Reshaping a minibinder against a DUF4830 protein

The starting design is a 93-residue minibinder that lays a strand and a helix against its target, the DUF4830 domain-containing protein of Bacillus shivajii.

Starting binder: MPRFDIEVRFDAKKKKVIITLYVPDISDPRLIEVVIDVVEAFEEHGIDVKLRLHNFGDFDDDDDDDDDEDSVRMLRDTLHRALPIASALFGRQ

Target: MRKISFLIFVSFIFIIGCQDREREGIPFPKEHENYLSSYGWDIRYSHSKVYFNYQETDKSIVHNQLNEHQKYVQEKKENANIDLTPYLDEPILQRGYIVETGSLNYDWIQAYVYEADDEMIGGYLVLYRKDKNDGVPVEIPLLDYQDLVG

A model of the two together, with the target as the first chain:
Amino acid sequence: MRKISFLIFVSFIFIIGCQDREREGIPFPKEHENYLSSYGWDIRYSHSKVYFNYQETDKSIVHNQLNEHQKYVQEKKENANIDLTPYLDEPILQRGYIVETGSLNYDWIQAYVYEADDEMIGGYLVLYRKDKNDGVPVEIPLLDYQDLVG
Amino acid sequence: MPRFDIEVRFDAKKKKVIITLYVPDISDPRLIEVVIDVVEAFEEHGIDVKLRLHNFGDFDDDDDDDDDEDSVRMLRDTLHRALPIASALFGRQ
């Protein structure tokens, strides 16, 4: 073997060892995987992580926030059967996942979960298929996979 | 299946949202278009956006991209779902 080949080999090892792989997504807790699996949903991968904490809000604008805040909370009660009201003075984490569709006739299904203080609050599903609901994704409460199959 | 992830944090005092995107190709014109549309939607609501872009890298991405339009739609939908949360946090007059 020529010495030049050895130097090239060492350079490749150094380059490979120095190359930091981009993450395949934001890591997610096993508790979320267990939670969704208990409904029959298997996570494929994470697609979102959203932090919100009303305690950081400027108190001088809290009055104007009440209507929009109540609107969001009411929307999640009506569309997702999730009551965020007990947790609004704590940091809330929302995680969104793509789940396996299995035999369901959708292009993709998302599962969103909420937690506060490491406790699961609830979750909901977003169902999408291009030729359904005029191509608009639909929010529904977190249901068992088998109930959705029907 | 599309590979993206986002992290969204809110700064309610400054009416600012920090969005970190992890995408497979930050130079993809379709992703850039989504980013512009989302930033404009937040700014129409008086919300400043700080955007951070990170490349996922191309590990097991298929050369077949028959689902690329669905992944762009999913990213757009996912980012737009943060807007009602921002409205709830920041308040509107």

The binder's first strand pairs, backbone to backbone, with target H47, K49 and Y51. Its second helix runs from target W108 and Y128 across to F52, Y54 and Y72. All structures and binding changes here are computed, not measured. Each candidate is built on, and compared with, the best design so far: the incumbent.

The first candidate changes F to P at loop position 4 and M to L at helix position 74. Binder F4 rests on target H47, and binder M74 on target I98 and W108. Is predicted binding tighter, looser or the same? Looser. Binder P4 only grazes target H47, binder L74 trades target I98 for H47, and the pose shifts. Losing the aromatic ring may be costly, though neither change is isolated.

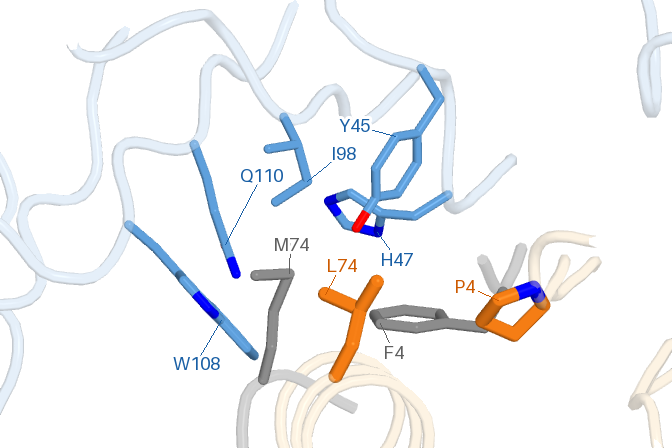
F to P at 4 and M to L at 74 near target H47, I98 and W108, with old side chains gray, new ones orange and target residues blue. Dashes in these pictures mark polar contacts in a single prediction; some don't hold up in repeat predictions, and the text doesn't count them.

Next come P to E at loop position 2, which grazes target Y45, and R to Y at helix position 73, which touches target Y128 and hydrogen-bonds to the G135 backbone. Is this predicted to improve on the incumbent? No, it is roughly equal. Binder Y73 keeps those contacts and adds target W108 and P137, so extra packing need not pay.

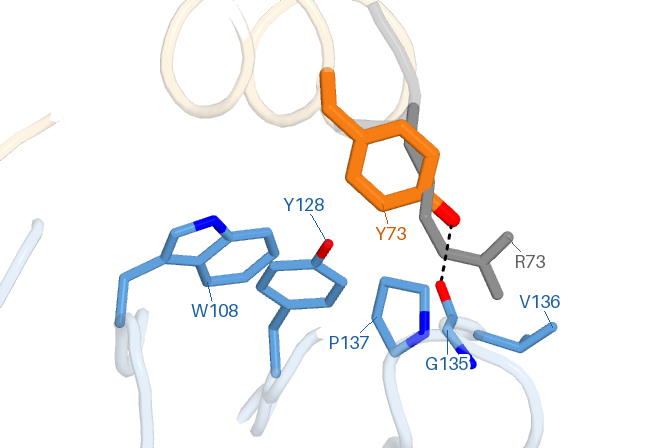
R to Y at 73, with target W108, Y128, G135 and P137.

Take F to E at position 4, against target H47, with R to Q at loop position 92, against target E68. Is modelled binding diminished? Yes. Binder E4 forms a salt bridge with target R95 and hydrogen bonds to S46 and K49, while binder Q92 hardly reaches target E68. The pose shifts and binder D5 loses its bonds to the target backbone. The new polar contacts apparently cannot repay the lost packing.

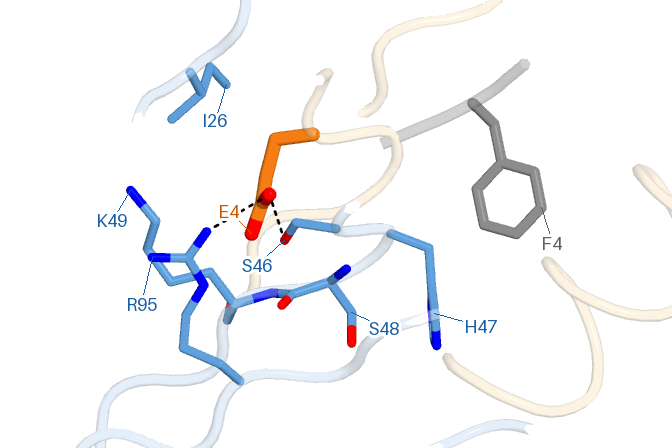
F to E at 4 near target S46, K49 and R95, with the old binder laid onto the new pose.

Binder D5, on the first strand, hydrogen-bonds to target I26, S46 and S48, and binder loop residue F56 covers target R23 through G25. Should D to N at position 5 with F to E at position 56 count as a predicted gain? No, binding is neutral. Binder N5 bonds to the target S46 backbone and touches H47, while binder E56 gives up the ring's packing, which therefore seems dispensable.

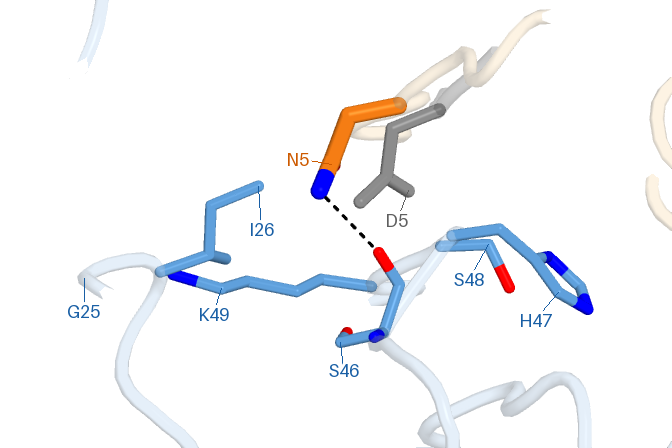
D to N at 5, with target I26, S46, H47 and S48.

Consider N to V at strand position 55, which skims target E22, and I to L at helix position 85, which lies against target F52 and Y72. Does this strengthen computed binding? No, it stays about the same. Binder L85 meets target Q65 in a shifted pose, and binder F10 gains backbone bonds to target Y51 and N53. Longer strand pairing may offset the lost helix packing.

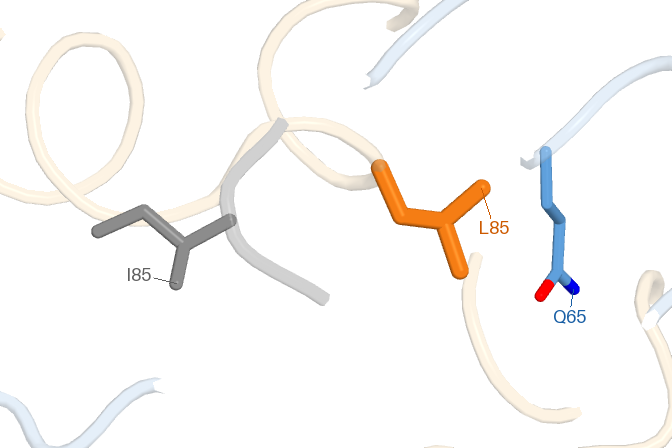
I to L at 85 beside target Q65, with the old binder laid onto the new pose.

Another candidate has M to G at position 1, barely in reach of target Y45, and R to E at position 73, which contacts target Y128 and G135. What is the predicted verdict: tighter, looser or the same? The same. The pose shifts, and binder E73 keeps target Y128 but loses the bond to G135. A positive charge here appears unnecessary.

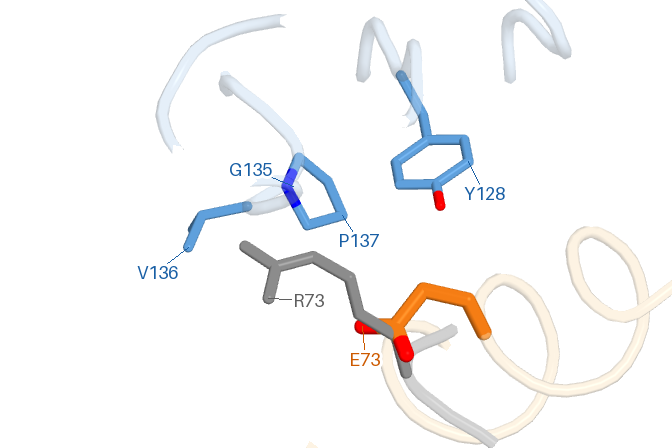
R to E at 73, with target Y128 and G135.

Now try F to H at position 4, against target H47, and I to K at strand position 6, which pairs with target H47 and K49 and touches S48. Is an improvement expected? No, a large step backward. No reliable pose emerges, so contacts cannot explain it. One possibility is that lysine's charge is poorly accommodated where the strands meet.

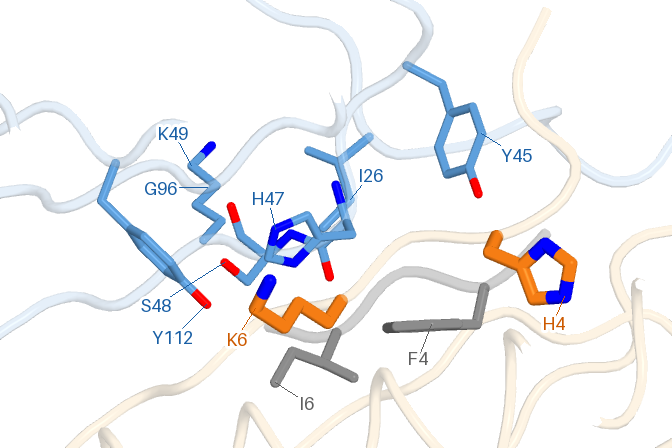
F to H at 4 and I to K at 6, laid onto the earlier pose near target H47, S48 and K49.

On the helix, binder R73 contacts target Y128 and G135, while binder D77 only brushes target W108, Q110 and P137. Is predicted binding diminished by R to E at position 73 with D to Q at position 77? No, it is enhanced, and both changes enter the new incumbent. In a shifted pose, binder E73 lies on target W108, and binder Q77 on target Y128 and P137. Binder T78 and R81 gain hydrogen bonds to target Q110 and Y112, respectively. Since binder E73 appeared earlier without benefit, the longer, uncharged glutamine probably suits this ring-lined patch, alone or together with the glutamate.

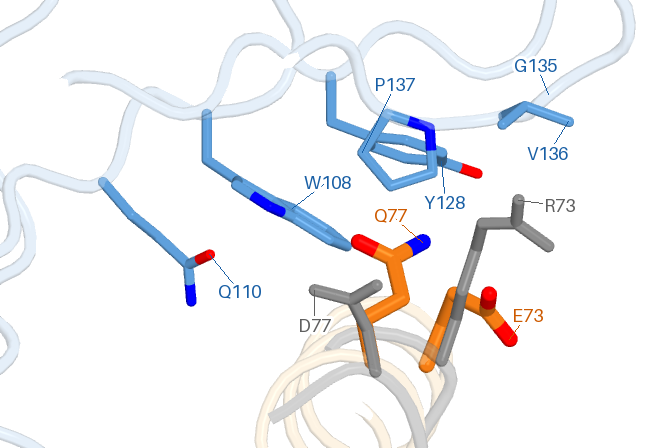
R to E at 73 and D to Q at 77, with target W108, Y128 and P137.

The next candidate has D to V at loop position 58, which lacks a steady contact, and T to H at helix position 78, which bonds to target Q110. Does it gain binding in the model? No, it loses heavily. Binder V58 stays unengaged, while binder H78 presses on target H47 and Y112 and bonds to the latter. The ring may be too bulky for threonine's place.

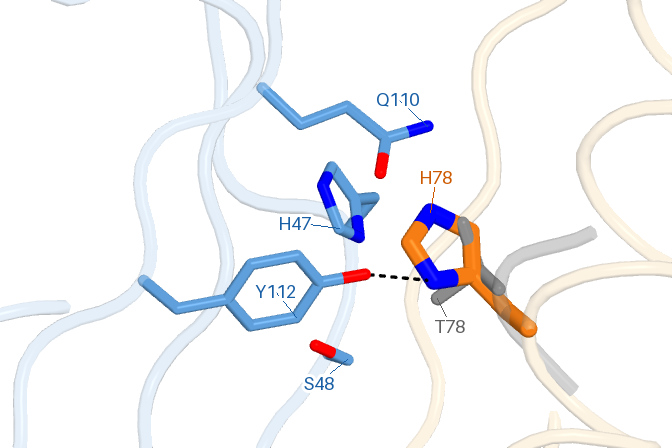
T to H at 78, with target H47, Q110 and Y112.

Binder M74 sits on target I98 and W108, and binder I85 on target F52 and Y72. Does M to R at position 74 with I to F at position 85 strengthen predicted binding? No, it gets much weaker. The pose moves, binder R74 keeps only target W108, and binder F85 merely grazes target Y54. Charge at one hydrophobic patch, a rigid ring at the other, or both could be responsible.

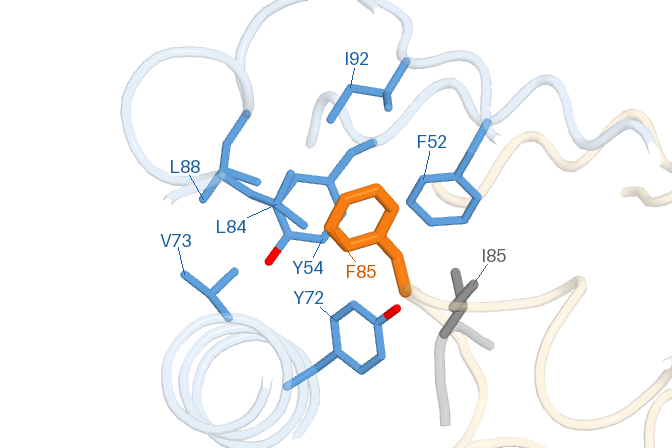
I to F at 85, with target F52, Y54 and Y72.

Take Q to D at position 77, on target Y128 and P137, with R to G at helix position 81, which contacts target Q110, Y112 and V126 and forms a salt bridge with E139. Is computed binding tighter, looser or the same? Far looser. Binder D77 retains only target P137, binder G81 holds nothing steadily, and the pose shifts. Losing arginine's contacts probably matters, and glycine can destabilize a helix, but the reversal at 77 may share the blame.

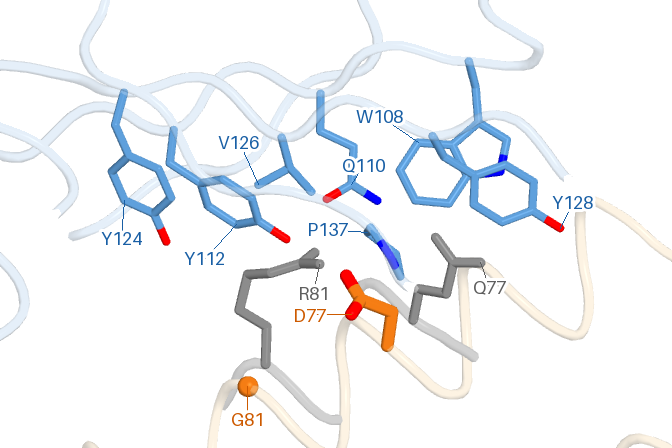
Q to D at 77 and R to G at 81, with target Y112, V126, Y128 and P137.

Consider H to Y at strand position 54, which skims target C18, and I to W at position 85, against target F52 and Y72. Is this predicted to beat the incumbent? No, it is a step backward. Binder Y54 has no steady partner, and binder W85 scarcely reaches target E68 and Y72 in the altered pose. Strand pairing extends, but tryptophan may be too large to let the helix settle.

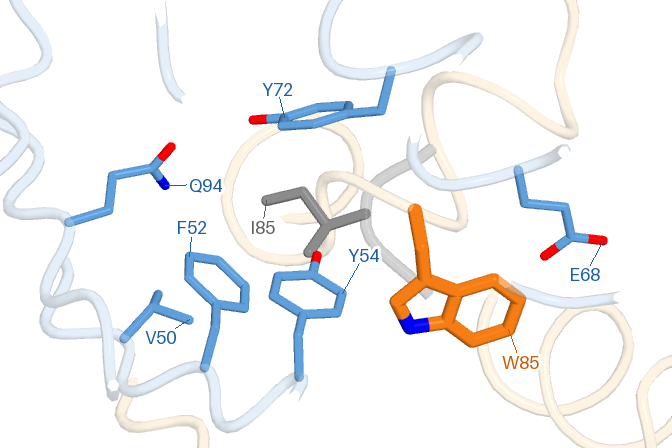
I to W at 85, with target F52, E68 and Y72.

Next are A to G at loop position 12, which brushes target T57, and Y to M at strand position 22, currently without a steady contact. Is modelled binding diminished? No, it is about unchanged. Binder G12 lightly touches target E56, T57, D58 and I61, and binder M22 stays unengaged. Both positions seem peripheral.

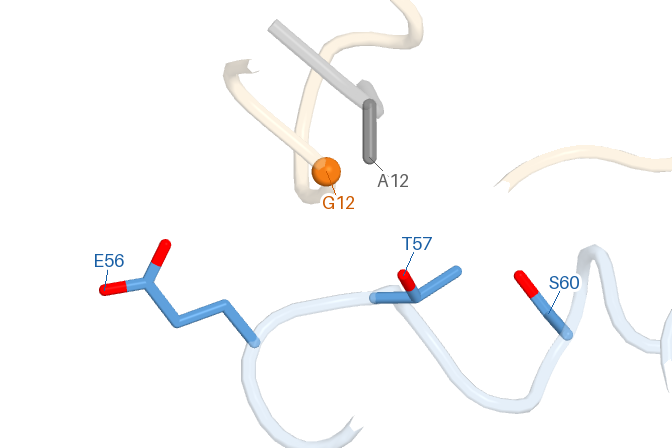
A to G at 12, with target E56, T57 and S60.

Binder E7, on the strand, lies against target Y51, and binder L89, on the helix, against target F52 and Y54. Should E to Q at position 7 with L to R at position 89 count as a predicted gain? No, it is a large loss. The pose shifts, binder Q7 only skims target I26 and K49, and binder R89 finds no lasting partner. Lost packing on the target's aromatic rings, at either position, is a plausible cause.

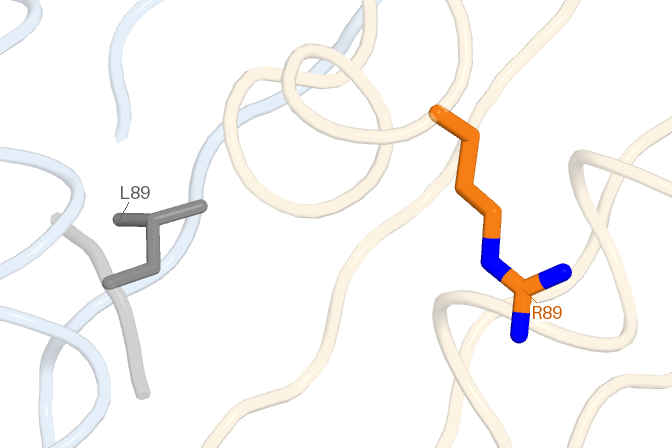
L to R at 89, with the old binder laid onto the new pose and no target residue drawn.

Now try D to N at position 5, which at this point touches target I26, and L to H at position 89, on target F52 and Y54. Does this strengthen predicted binding? Yes, and both changes are carried forward. Binder N5 adds target H47 and a bond to the S46 backbone. Binder H89 keeps the aromatic packing, bonds to the target N53 backbone, and uses its own backbone to bond to target Q65. Histidine's ability to both pack and hydrogen-bond is the likelier reason, since binder N5 appeared in a neutral candidate, though neither change is tested alone.

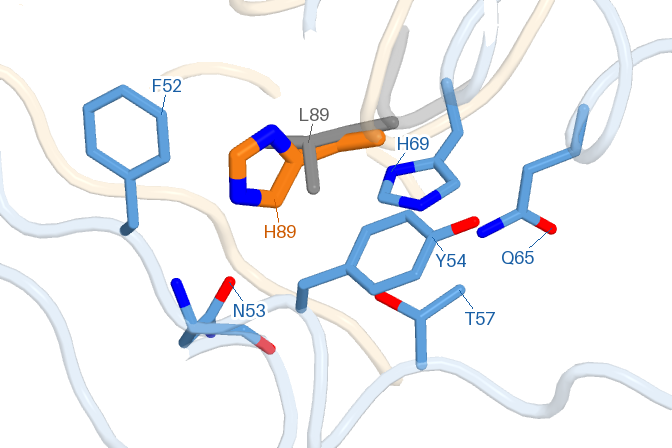
L to H at 89, with target F52, N53, Y54 and Q65.

Another candidate has F to Y at position 4, on target H47, and Q to M at position 77, on target Y128 and P137. Is expected binding tighter, looser or the same? Far looser. Both residues keep their partners, and binder M77 even adds target W108. The pose shifts, however, and bonds to target N53 and Q65, from binder F10 and H89 respectively, disappear. The local contacts do not explain so large a drop.

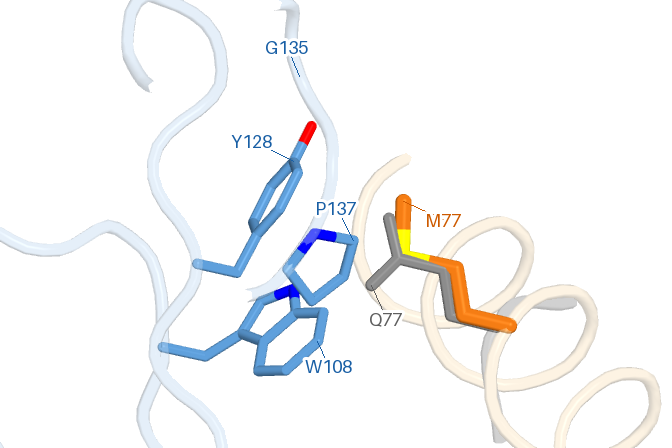
Q to M at 77, with target W108, Y128 and P137.

In the incumbent, binder Y22 hydrogen-bonds to target R23, and binder M74 rests on target I98 and W108. Is Y to T at position 22 with M to L at position 74 a predicted improvement? No, it is roughly equal. Binder T22 loses contact, while binder L74 keeps its partners and adds target Q110. Leucine seems an adequate hydrophobic substitute, which casts suspicion on the proline in the first candidate.

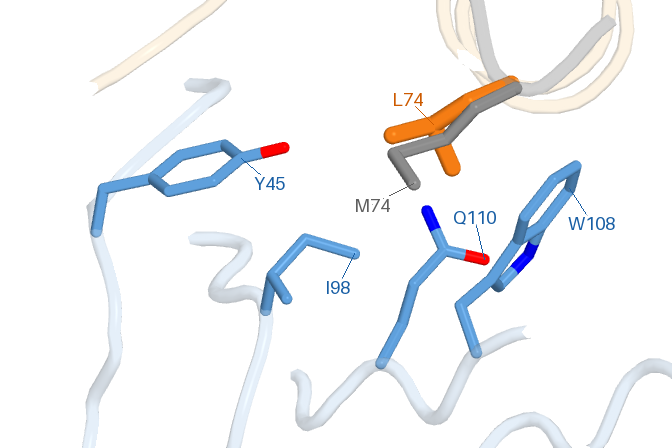
M to L at 74, with target I98, W108 and Q110.

Take I to V at position 6, which pairs with the target strand and touches S48, and G to P at loop position 91, which brushes target N64, Q65 and E68. Is computed binding diminished? No, it stays about level, although the pose shifts. Binder P91 has no steady contact, and binder V6 loses target S48 but keeps its backbone bonds. Valine, branched like isoleucine, probably supports the strand equally well.

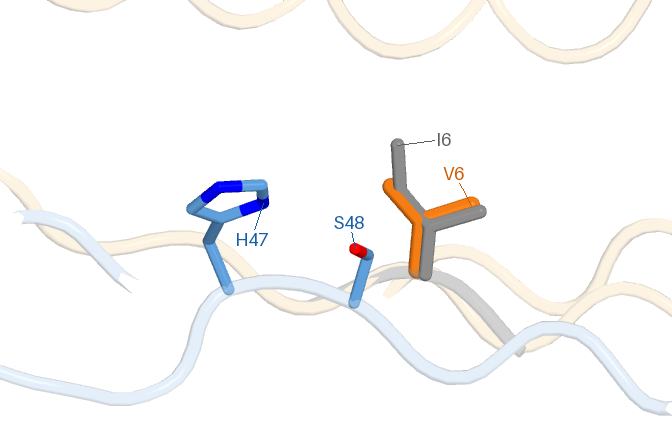
I to V at 6, with target H47 and S48.

The best design overall carries D to N at position 5, R to E at position 73, D to Q at position 77 and L to H at position 89. It is predicted to bind far better than the start, with a confidently modelled interface.

Final binder: MPRFNIEVRFDAKKKKVIITLYVPDISDPRLIEVVIDVVEAFEEHGIDVKLRLHNFGDFDDDDDDDDDEDSVEMLRQTLHRALPIASAHFGRQ

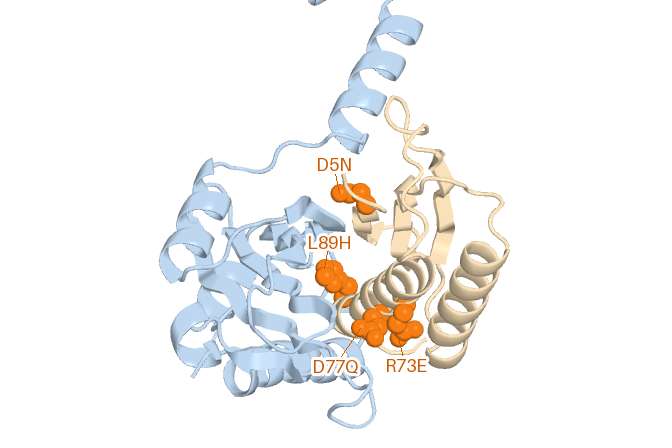
The final complex, with the target pale blue, the binder pale orange and side chains that differ from the start as orange spheres.

The predictions favor a binder that pairs positions 6 and 8 with the target strand from H47 to Y51 and seats a helix alongside. Because changes come in pairs, preferences at single positions remain inferences. In and beside the binder's strand, they point to isoleucine or valine at 6, phenylalanine at 4, and a small hydrogen-bonding residue such as asparagine at 5.

Along the binder's helix, they favor methionine or leucine at 74 for target I98 and W108, glutamine at 77 for target Y128 and P137, threonine at 78 for target Q110, and arginine at 81 for target Y112 and E139. Position 73 is tolerant, with glutamate serving well beside the glutamine. The target's aromatic patch of F52, Y54 and Y72 suits an aliphatic residue at 85 and a histidine that packs and hydrogen-bonds at 89. The predictions discourage replacing binder F4, or placing lysine at 6, arginine at 74 or 89, methionine at 77, bulky rings at 78 or 85, or glycine at 81.